The target was a transcriptional regulator of the HxlR family from Bacteroidota, possibly just one domain of it.

Target sequence: MEPHRSFCPVNLMVEVVGDKWSLLVLRDMIFYNRRHFNELLRLSEEKIASNILRDRLAMLEKEGMVTKAKAPEETHKQKVTYSLTEKSIDLLPIIMEIIAWSAKYEPVDRERYKTALDLRASGPEGLAAFRRKLLHEHVDVNKA

Starting nanobody, numbered sequentially along the chain: EVQLVESGGGLVQAGGSLRLSCVASGITIKNYNLAWYRQPPGNERDWVATILLGYASYADSVKGRFTVSRDNAKNTLYLQMNSLEPEDTATYYCWDESRQIWGQGTLVTVSS

Computed backbone of the complex, before any changes:
């Protein structure tokens, strides 16, 4: 059993998404529906390196944050589809609070990211609807 | 090849309505972050509306008058524009934020 550094709830979260990349990979899956390695690599706004992306996706899979599978119609030897899990989708309220914090203290491009700001402002009903669509597209379709 | 093609632009009198279409080919638009932008004559492109997994967000200048939607079966993004004003005159562009792809644009002219 690999021990956690501590069982503090904050530390437990940091051990999963506290590096510079893991939360951004999940962001790209949640908000941009990027579900393939090449999409996550090529379209990374922060320019993630391929070895780092590979390591982060492996860690996220090990932590139950993503799953991977070949779809029946995908015949490419190296094409794998990544899916979010309920565990990673439940980061959505936390991501909304990160957005609020950044909008208060950091130089957010408010015009470019207005949709994320407006989603947070839509309140619990808007977030619940968004969460249901993520569950449907990533979790429910993978039941087999 | 991947492309987004806008249509439905034209000349309309103030107070009128238009429906713009953006048809995607070579890619699916389902579940992707899609937007409409517009470029008024002699100005920069301005954001108009975004649709993200069915959640729609609008610029303050068009809120209540414009509606963004999509039809996944037709692989088409729509912008319904009501109560048009001369200030809405612009070239309207479809934007796939998820994949960073622009359409070609369609011109809307609103006369007094």
């Amino acid at each position: 059993m690999e021990p956690h550094r501590s069982f503090c709830p904050v530390n437990l979260m940091v051990e999963v998404v506290g590096d510079k990349w893991s939360l951004l990979v999940l962001r790209d899956m949640i908000f941009y529906n990027r579900r393939h390695f090449n999409e996550l690599l090529r379209l990374s706004e922060e320019k993630i390196a391929s070895n780092i992306l590979r390591d982060r996706l492996a860690m996220l899979e090990k932590e139950g944050m993503v799953t991977k599978a070949k779809a029946p119609e995908e015949t490419h030897k190296q094409k794998v589809t990544y899916s979010l899990t309920e565990k990673s989708i439940d980061l959505l309220p936390i991501i909304m609070e990160i957005i609020a914090w950044s909008a208060k203290y950091e130089p957010v491009d408010r015009e470019r990211y207005k949709t994320a700001l407006d989603l947070r402002a839509s309140g619990p009903e808007g977030l619940a609807a968004f969460r249901r669509k993520l569950l449907h597209e990533h979790v429910d379709v993978n039941k087999a | 090849e991947v492309q987004l093609v806008e249509s439905g632009g034209g000349l309309v009198q103030a107070g009128g309505s238009l429906r713009l279409s953006c048809v995607a080919s070579g890619i699916t638009i389902k579940n992707y972050n899609l937007a409409w932008y517009r470029q008024p004559p002699g100005n920069e492109r301005d954001w108009v509306a975004t649709i993200l997994l069915g959640y729609a967000s609008y610029a303050d200048s068009v809120k209540g008058r414009f509606t963004v939607s999509r039809d996944n079966a037709k692989n088409t993004l729509y912008l319904q524009m009501n109560s048009l004003e001369p200030e809405d005159t612009a070239t309207y562009y479809c934007w796939d934020e998820s994949r960073q792809i622009w359409g070609q644009g369609t011109l809307v002219t609103v006369s007094s």

All structures and changes in binding here were computed predictions, not laboratory measurements.

## Mutant 1

We begin with two binder changes: Y to K at position 32 and Y to F at position 55. In CDR1, Y32 had rested against target N33. In CDR2, Y55 had lain across target D118, L119 and S122, hydrogen bonding to the D118 backbone.

With this pair, the binder was expected to bind less tightly, so the start remained the working design. No reliable pose emerged, and neither change could be singled out.

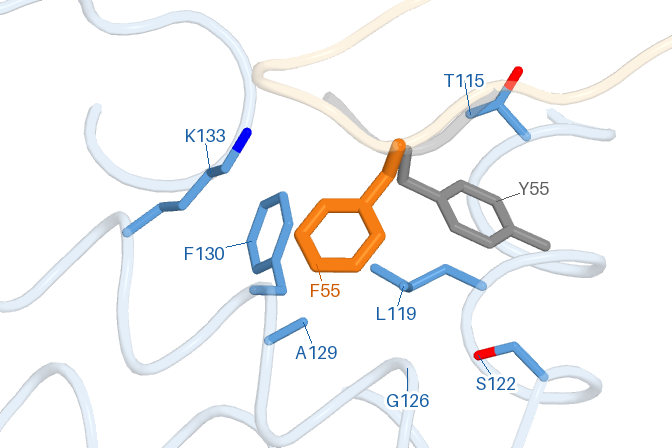
Y to F at position 55, overlaid on the starting pose near target T115, L119, S122 and F130, with the old side chain gray, the new one orange and target residues blue. Dashes in these pictures mark polar contacts in a single prediction; the text follows the consensus of the predictions, so the two can differ.

## Mutant 2

Next came K to R at position 30 in CDR1, where the lysine had only grazed target N33 and E137.

Put simply, the binder was predicted to stick more tightly, and this became the working design. R30 settled against target E137, its broad, charged tip perhaps suiting that glutamate better. Elsewhere, binder N33 gained contact with target Y32, while binder N31 and T50 lost hydrogen bonds.

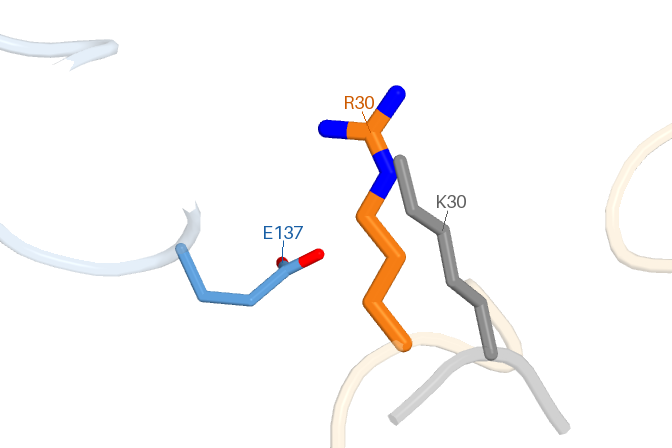
K to R at position 30, beside target E137.

## Mutant 3

In CDR3 came S to D at position 98. The serine had nestled against target Y32 and hydrogen bonded to its backbone, while its own backbone bonded to target R34.

This change was expected to lower affinity sharply and was dropped. The complex could not be modelled with confidence. Aspartate is larger, charged and unable to donate a side-chain hydrogen bond, so it plausibly fitted this snug site badly.

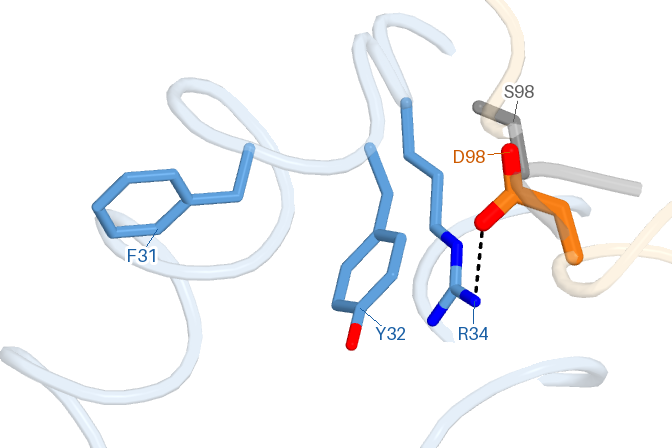
S to D at position 98, with target F31, Y32 and R34.

## Mutant 4

Here R to K at position 30 accompanied L to F at position 53. R30 had touched target E137, and L53, in CDR2, had leaned on target F130, K133, L134 and E137.

The computed effect on binding was unfavorable, so the working design stayed. The pose was uncertain. Undoing the earlier arginine gain might have been enough, although the bulkier phenylalanine could also have crowded the target's helix.

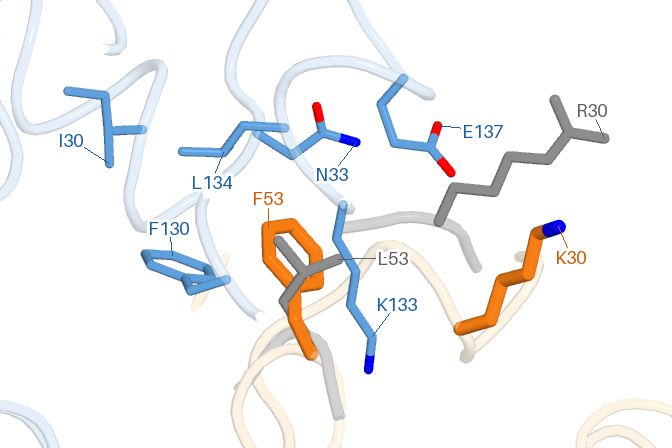
R to K at position 30 and L to F at position 53, near target F130, K133, L134 and E137.

## Mutant 5

The next change was Y to T at position 55. The tyrosine still covered target D118, L119 and S122 and bonded to the D118 backbone.

With threonine, the binder was expected to bind less tightly, and the mutant was set aside. It had no dependable pose. A short, branched side chain probably could not cover the helix surface as a ring did.

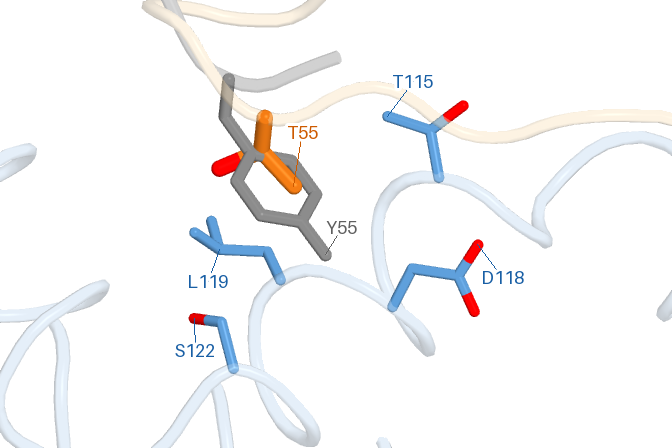
Y to T at position 55, facing target T115, D118, L119 and S122.

## Mutant 6

Two CDR1 changes followed: T to S at position 28 and Y to H at position 32. Neither old residue touched the target consistently in the working design.

In short, the binder was predicted to stick more tightly, and both changes were carried forward. S28 made no lasting contact, and H32 merely brushed target N33. Binder N31 regained its hydrogen bond to target E137, while binder R99 drew near the similarly charged target R34. The new residues' own contacts did not explain the gain.

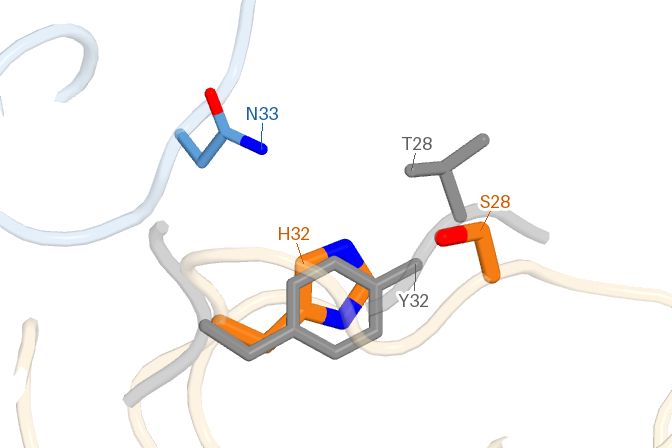
T to S at position 28 and Y to H at position 32, with target N33.

## Mutant 7

Back in CDR3 came Q to R at position 100, where glutamine had rested on target L43.

This change was expected to raise affinity, and it joined the working design. R100 kept the L43 contact, hydrogen bonded to that residue's backbone and formed a salt bridge with target E45. Binder E97 also no longer sat close to E45. Better charge pairing there apparently outweighed having target R34 and R112 nearby.

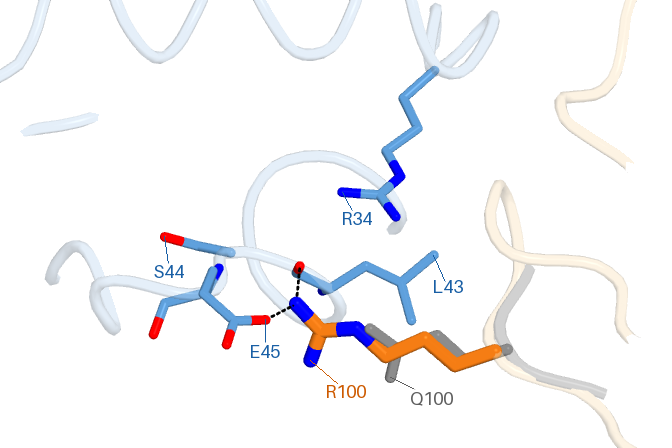
Q to R at position 100, among target R34, L43, S44 and E45.

## Mutant 8

This mutant combined Y to S at position 58 with S to N at position 98. Y58, in CDR2, had bonded through its backbone to target K114. S98 had held target Y32 and R34.

The predicted effect on binding was strongly unfavorable, and neither change was kept. No trustworthy pose was found. Given the aspartate result, enlarging position 98 was the likelier cause, though this pair could not establish it.

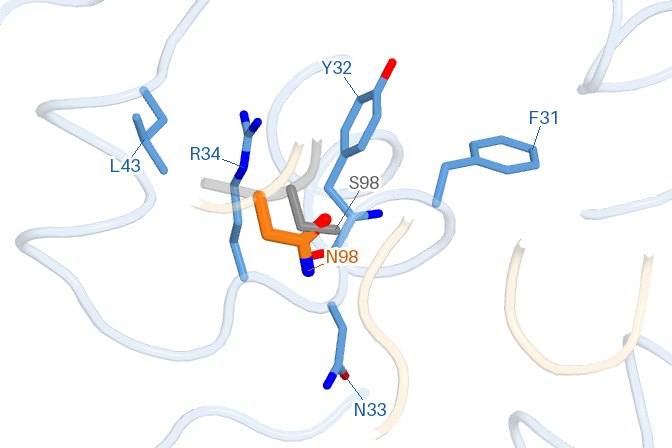
S to N at position 98, near target F31, Y32, N33 and R34.

## Mutant 9

Then came R to K at position 99 in CDR3. Lying near target R34, the arginine had formed a salt bridge with target E39 and hydrogen bonds to the backbone of target Y32 and N33.

With lysine, the binder was expected to bind less tightly, so arginine stayed. K99 retained only the salt bridge. Charge alone seemed insufficient, perhaps because lysine lacks arginine's wide array of hydrogen bond donors.

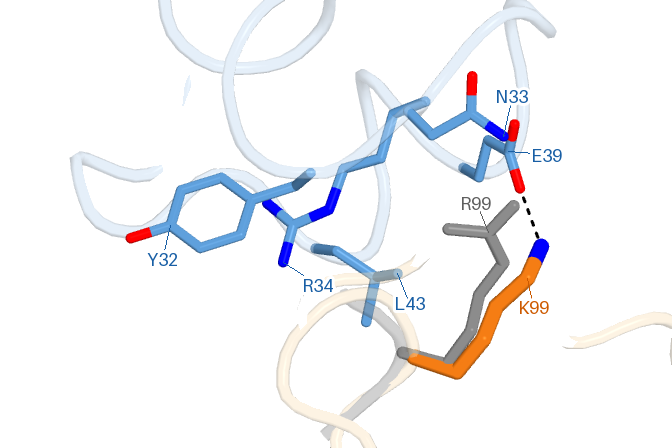
R to K at position 99, with target Y32, N33, R34 and E39.

## Mutant 10

Now consider H to Y at position 32, where histidine had lightly touched target N33.

Put simply, the binder was predicted to stick about as before, and the working design kept histidine. The tyrosine pressed against target N33 and hydrogen bonded to target E39, but binder R99 lost its bonds to the target backbone. Gains and losses may have cancelled.

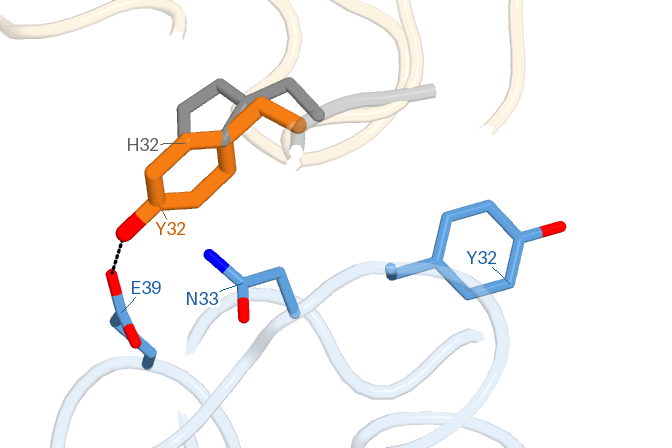
H to Y at position 32, beside target Y32, N33 and E39.

## Mutant 11

H to Y at position 32 returned, with A to I at position 56 in CDR2. H32 had skimmed target N33, and A56 had no persistent contact.

These changes were expected to leave affinity roughly intact and were not adopted. The tyrosine made the same trade with R99 as before. Binder L52 gained contact with target T115, and binder E97 lost its backbone bond to target R34. I56 never engaged the target steadily, so its extra bulk probably added little.

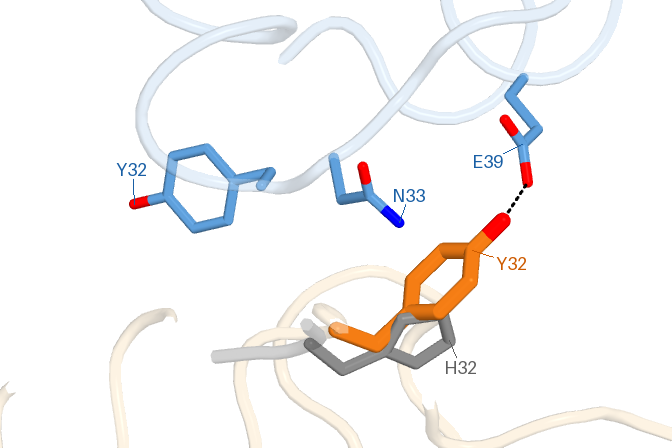
H to Y at position 32, with target Y32, N33 and E39.

## Mutant 12

Within CDR2, L to M at position 53 accompanied Y to S at position 58. L53 had sat against target F130 and L134, and the Y58 backbone had bonded to target K114.

The computed effect on binding was essentially neutral, leaving the working design unchanged. M53 kept the hydrophobic contacts and reached target K133, while S58 only just met K114. Flexible methionine seemed an adequate substitute, and the tolerance of S58 here pointed further toward N98 as the trouble in mutant 8.

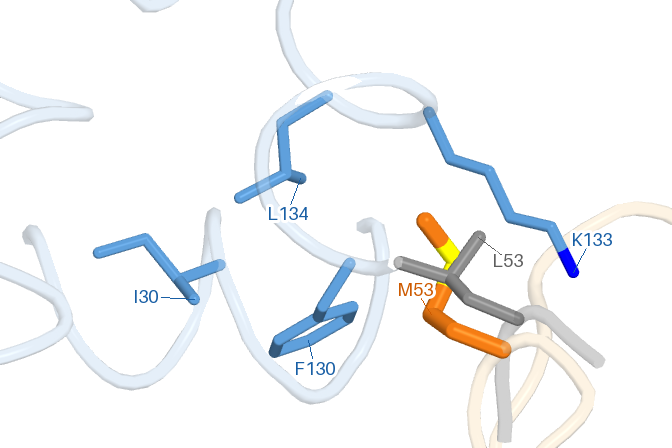
L to M at position 53, against target I30, F130, K133 and L134.

## Mutant 13

Next were N to S at position 31 and Y to F at position 55. N31, in CDR1, had touched target N33 and E137, hydrogen bonding to the latter. Y55 had covered target T115, D118, L119 and S122 and bonded to the D118 backbone.

With both changes, the binder was expected to bind more tightly, and this became the working design. S31 preserved the E137 bond, and F55 covered the same patch without a hydroxyl. Binder N33 gained a bond to the backbone of target F31, while binder E97 lost a salt bridge to target R112. Neither change could take sole credit, but the hydroxyl looked dispensable, casting suspicion on K32 in mutant 1.

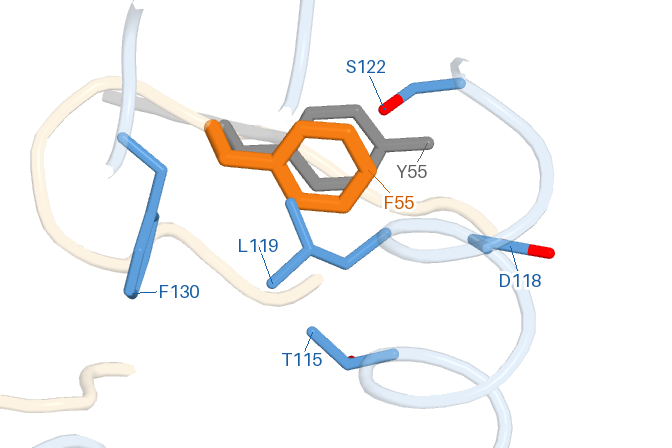
Y to F at position 55, over target T115, D118, L119 and S122.

## Mutant 14

In CDR3, S to N at position 98 came with R to K at position 100. S98 had engaged target Y32 and R34, and R100 had held target L43 and E45.

Simply put, the binder was predicted to stick far less tightly, and both changes were discarded. N98 still engaged target Y32 but lost the R34 bond. K100 kept the salt bridge but lost the bond to the L43 backbone. Binder E97 and R99 lost hydrogen bonds too, suggesting that the whole loop had been unseated, though by which change was unclear.

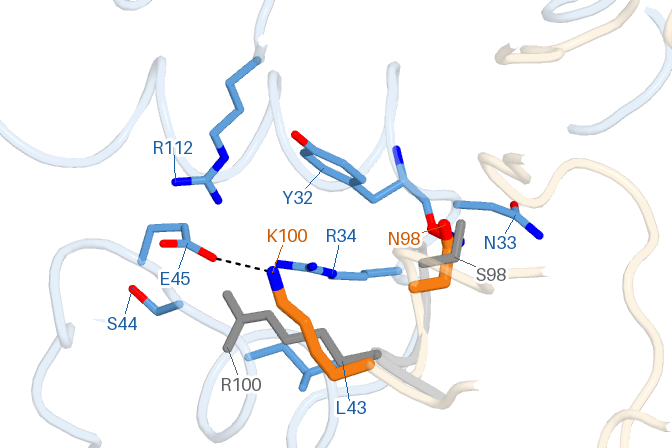
S to N at position 98 and R to K at position 100, near target Y32, R34, L43 and E45.

## Mutant 15

Here the change was L to D at position 52 in CDR2. The leucine had been tucked against target F31 and F130.

This change was expected to lower affinity greatly and was not kept. No convincing pose remained. Burying a charge against aromatic rings, with nothing to replace its lost water, was the likely cost.

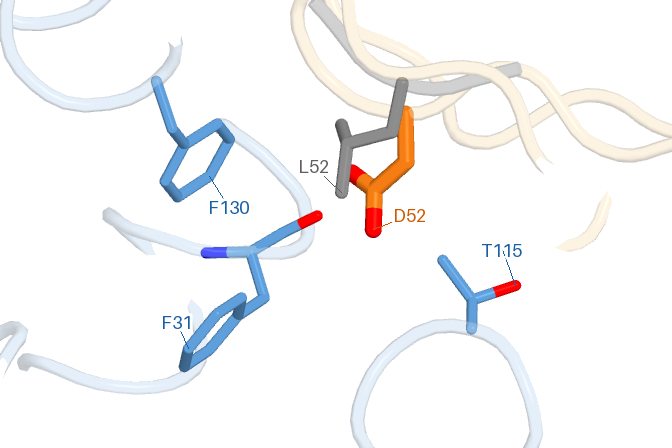
L to D at position 52, with target F31, T115 and F130.

## What the predictions favored

The best design was mutant 13, predicted to bind far better than the start, with a confidently modelled interface. It carried the changes to S28, R30, S31, H32, F55 and R100.

Final sequence: EVQLVESGGGLVQAGGSLRLSCVASGISIRSHNLAWYRQPPGNERDWVATILLGFASYADSVKGRFTVSRDNAKNTLYLQMNSLEPEDTATYYCWDESRRIWGQGTLVTVSS

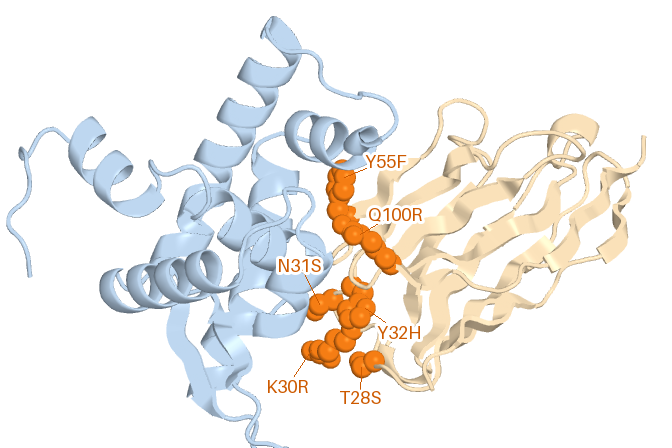
The final complex, with the target pale blue, the binder pale orange and side chains that differ from the start as orange spheres.

Against the target's helices, the predictions favored hydrophobic CDR2 residues: leucine at 52 on target F31 and F130, leucine or methionine at 53 by target L134, and an aromatic ring at 55 over target T115 to S122. Binder W47, T50 and S57 supported this face throughout, although they were never varied.

Around the target's loops, the predictions favored a small serine at 98 against target Y32. They also favored arginines at 30, 99 and 100, facing target E137, E39 and E45 respectively, with a hydrogen bond donor at 31 also meeting E137. Histidine and tyrosine both served at 32.

The choices to avoid, by these predictions, were aspartate at 52, a short side chain at 55 and lysine in place of the arginines, though the evidence at 100 came only from a paired change. Position 98 looked especially sensitive: every mutant that replaced its serine was predicted to bind far worse.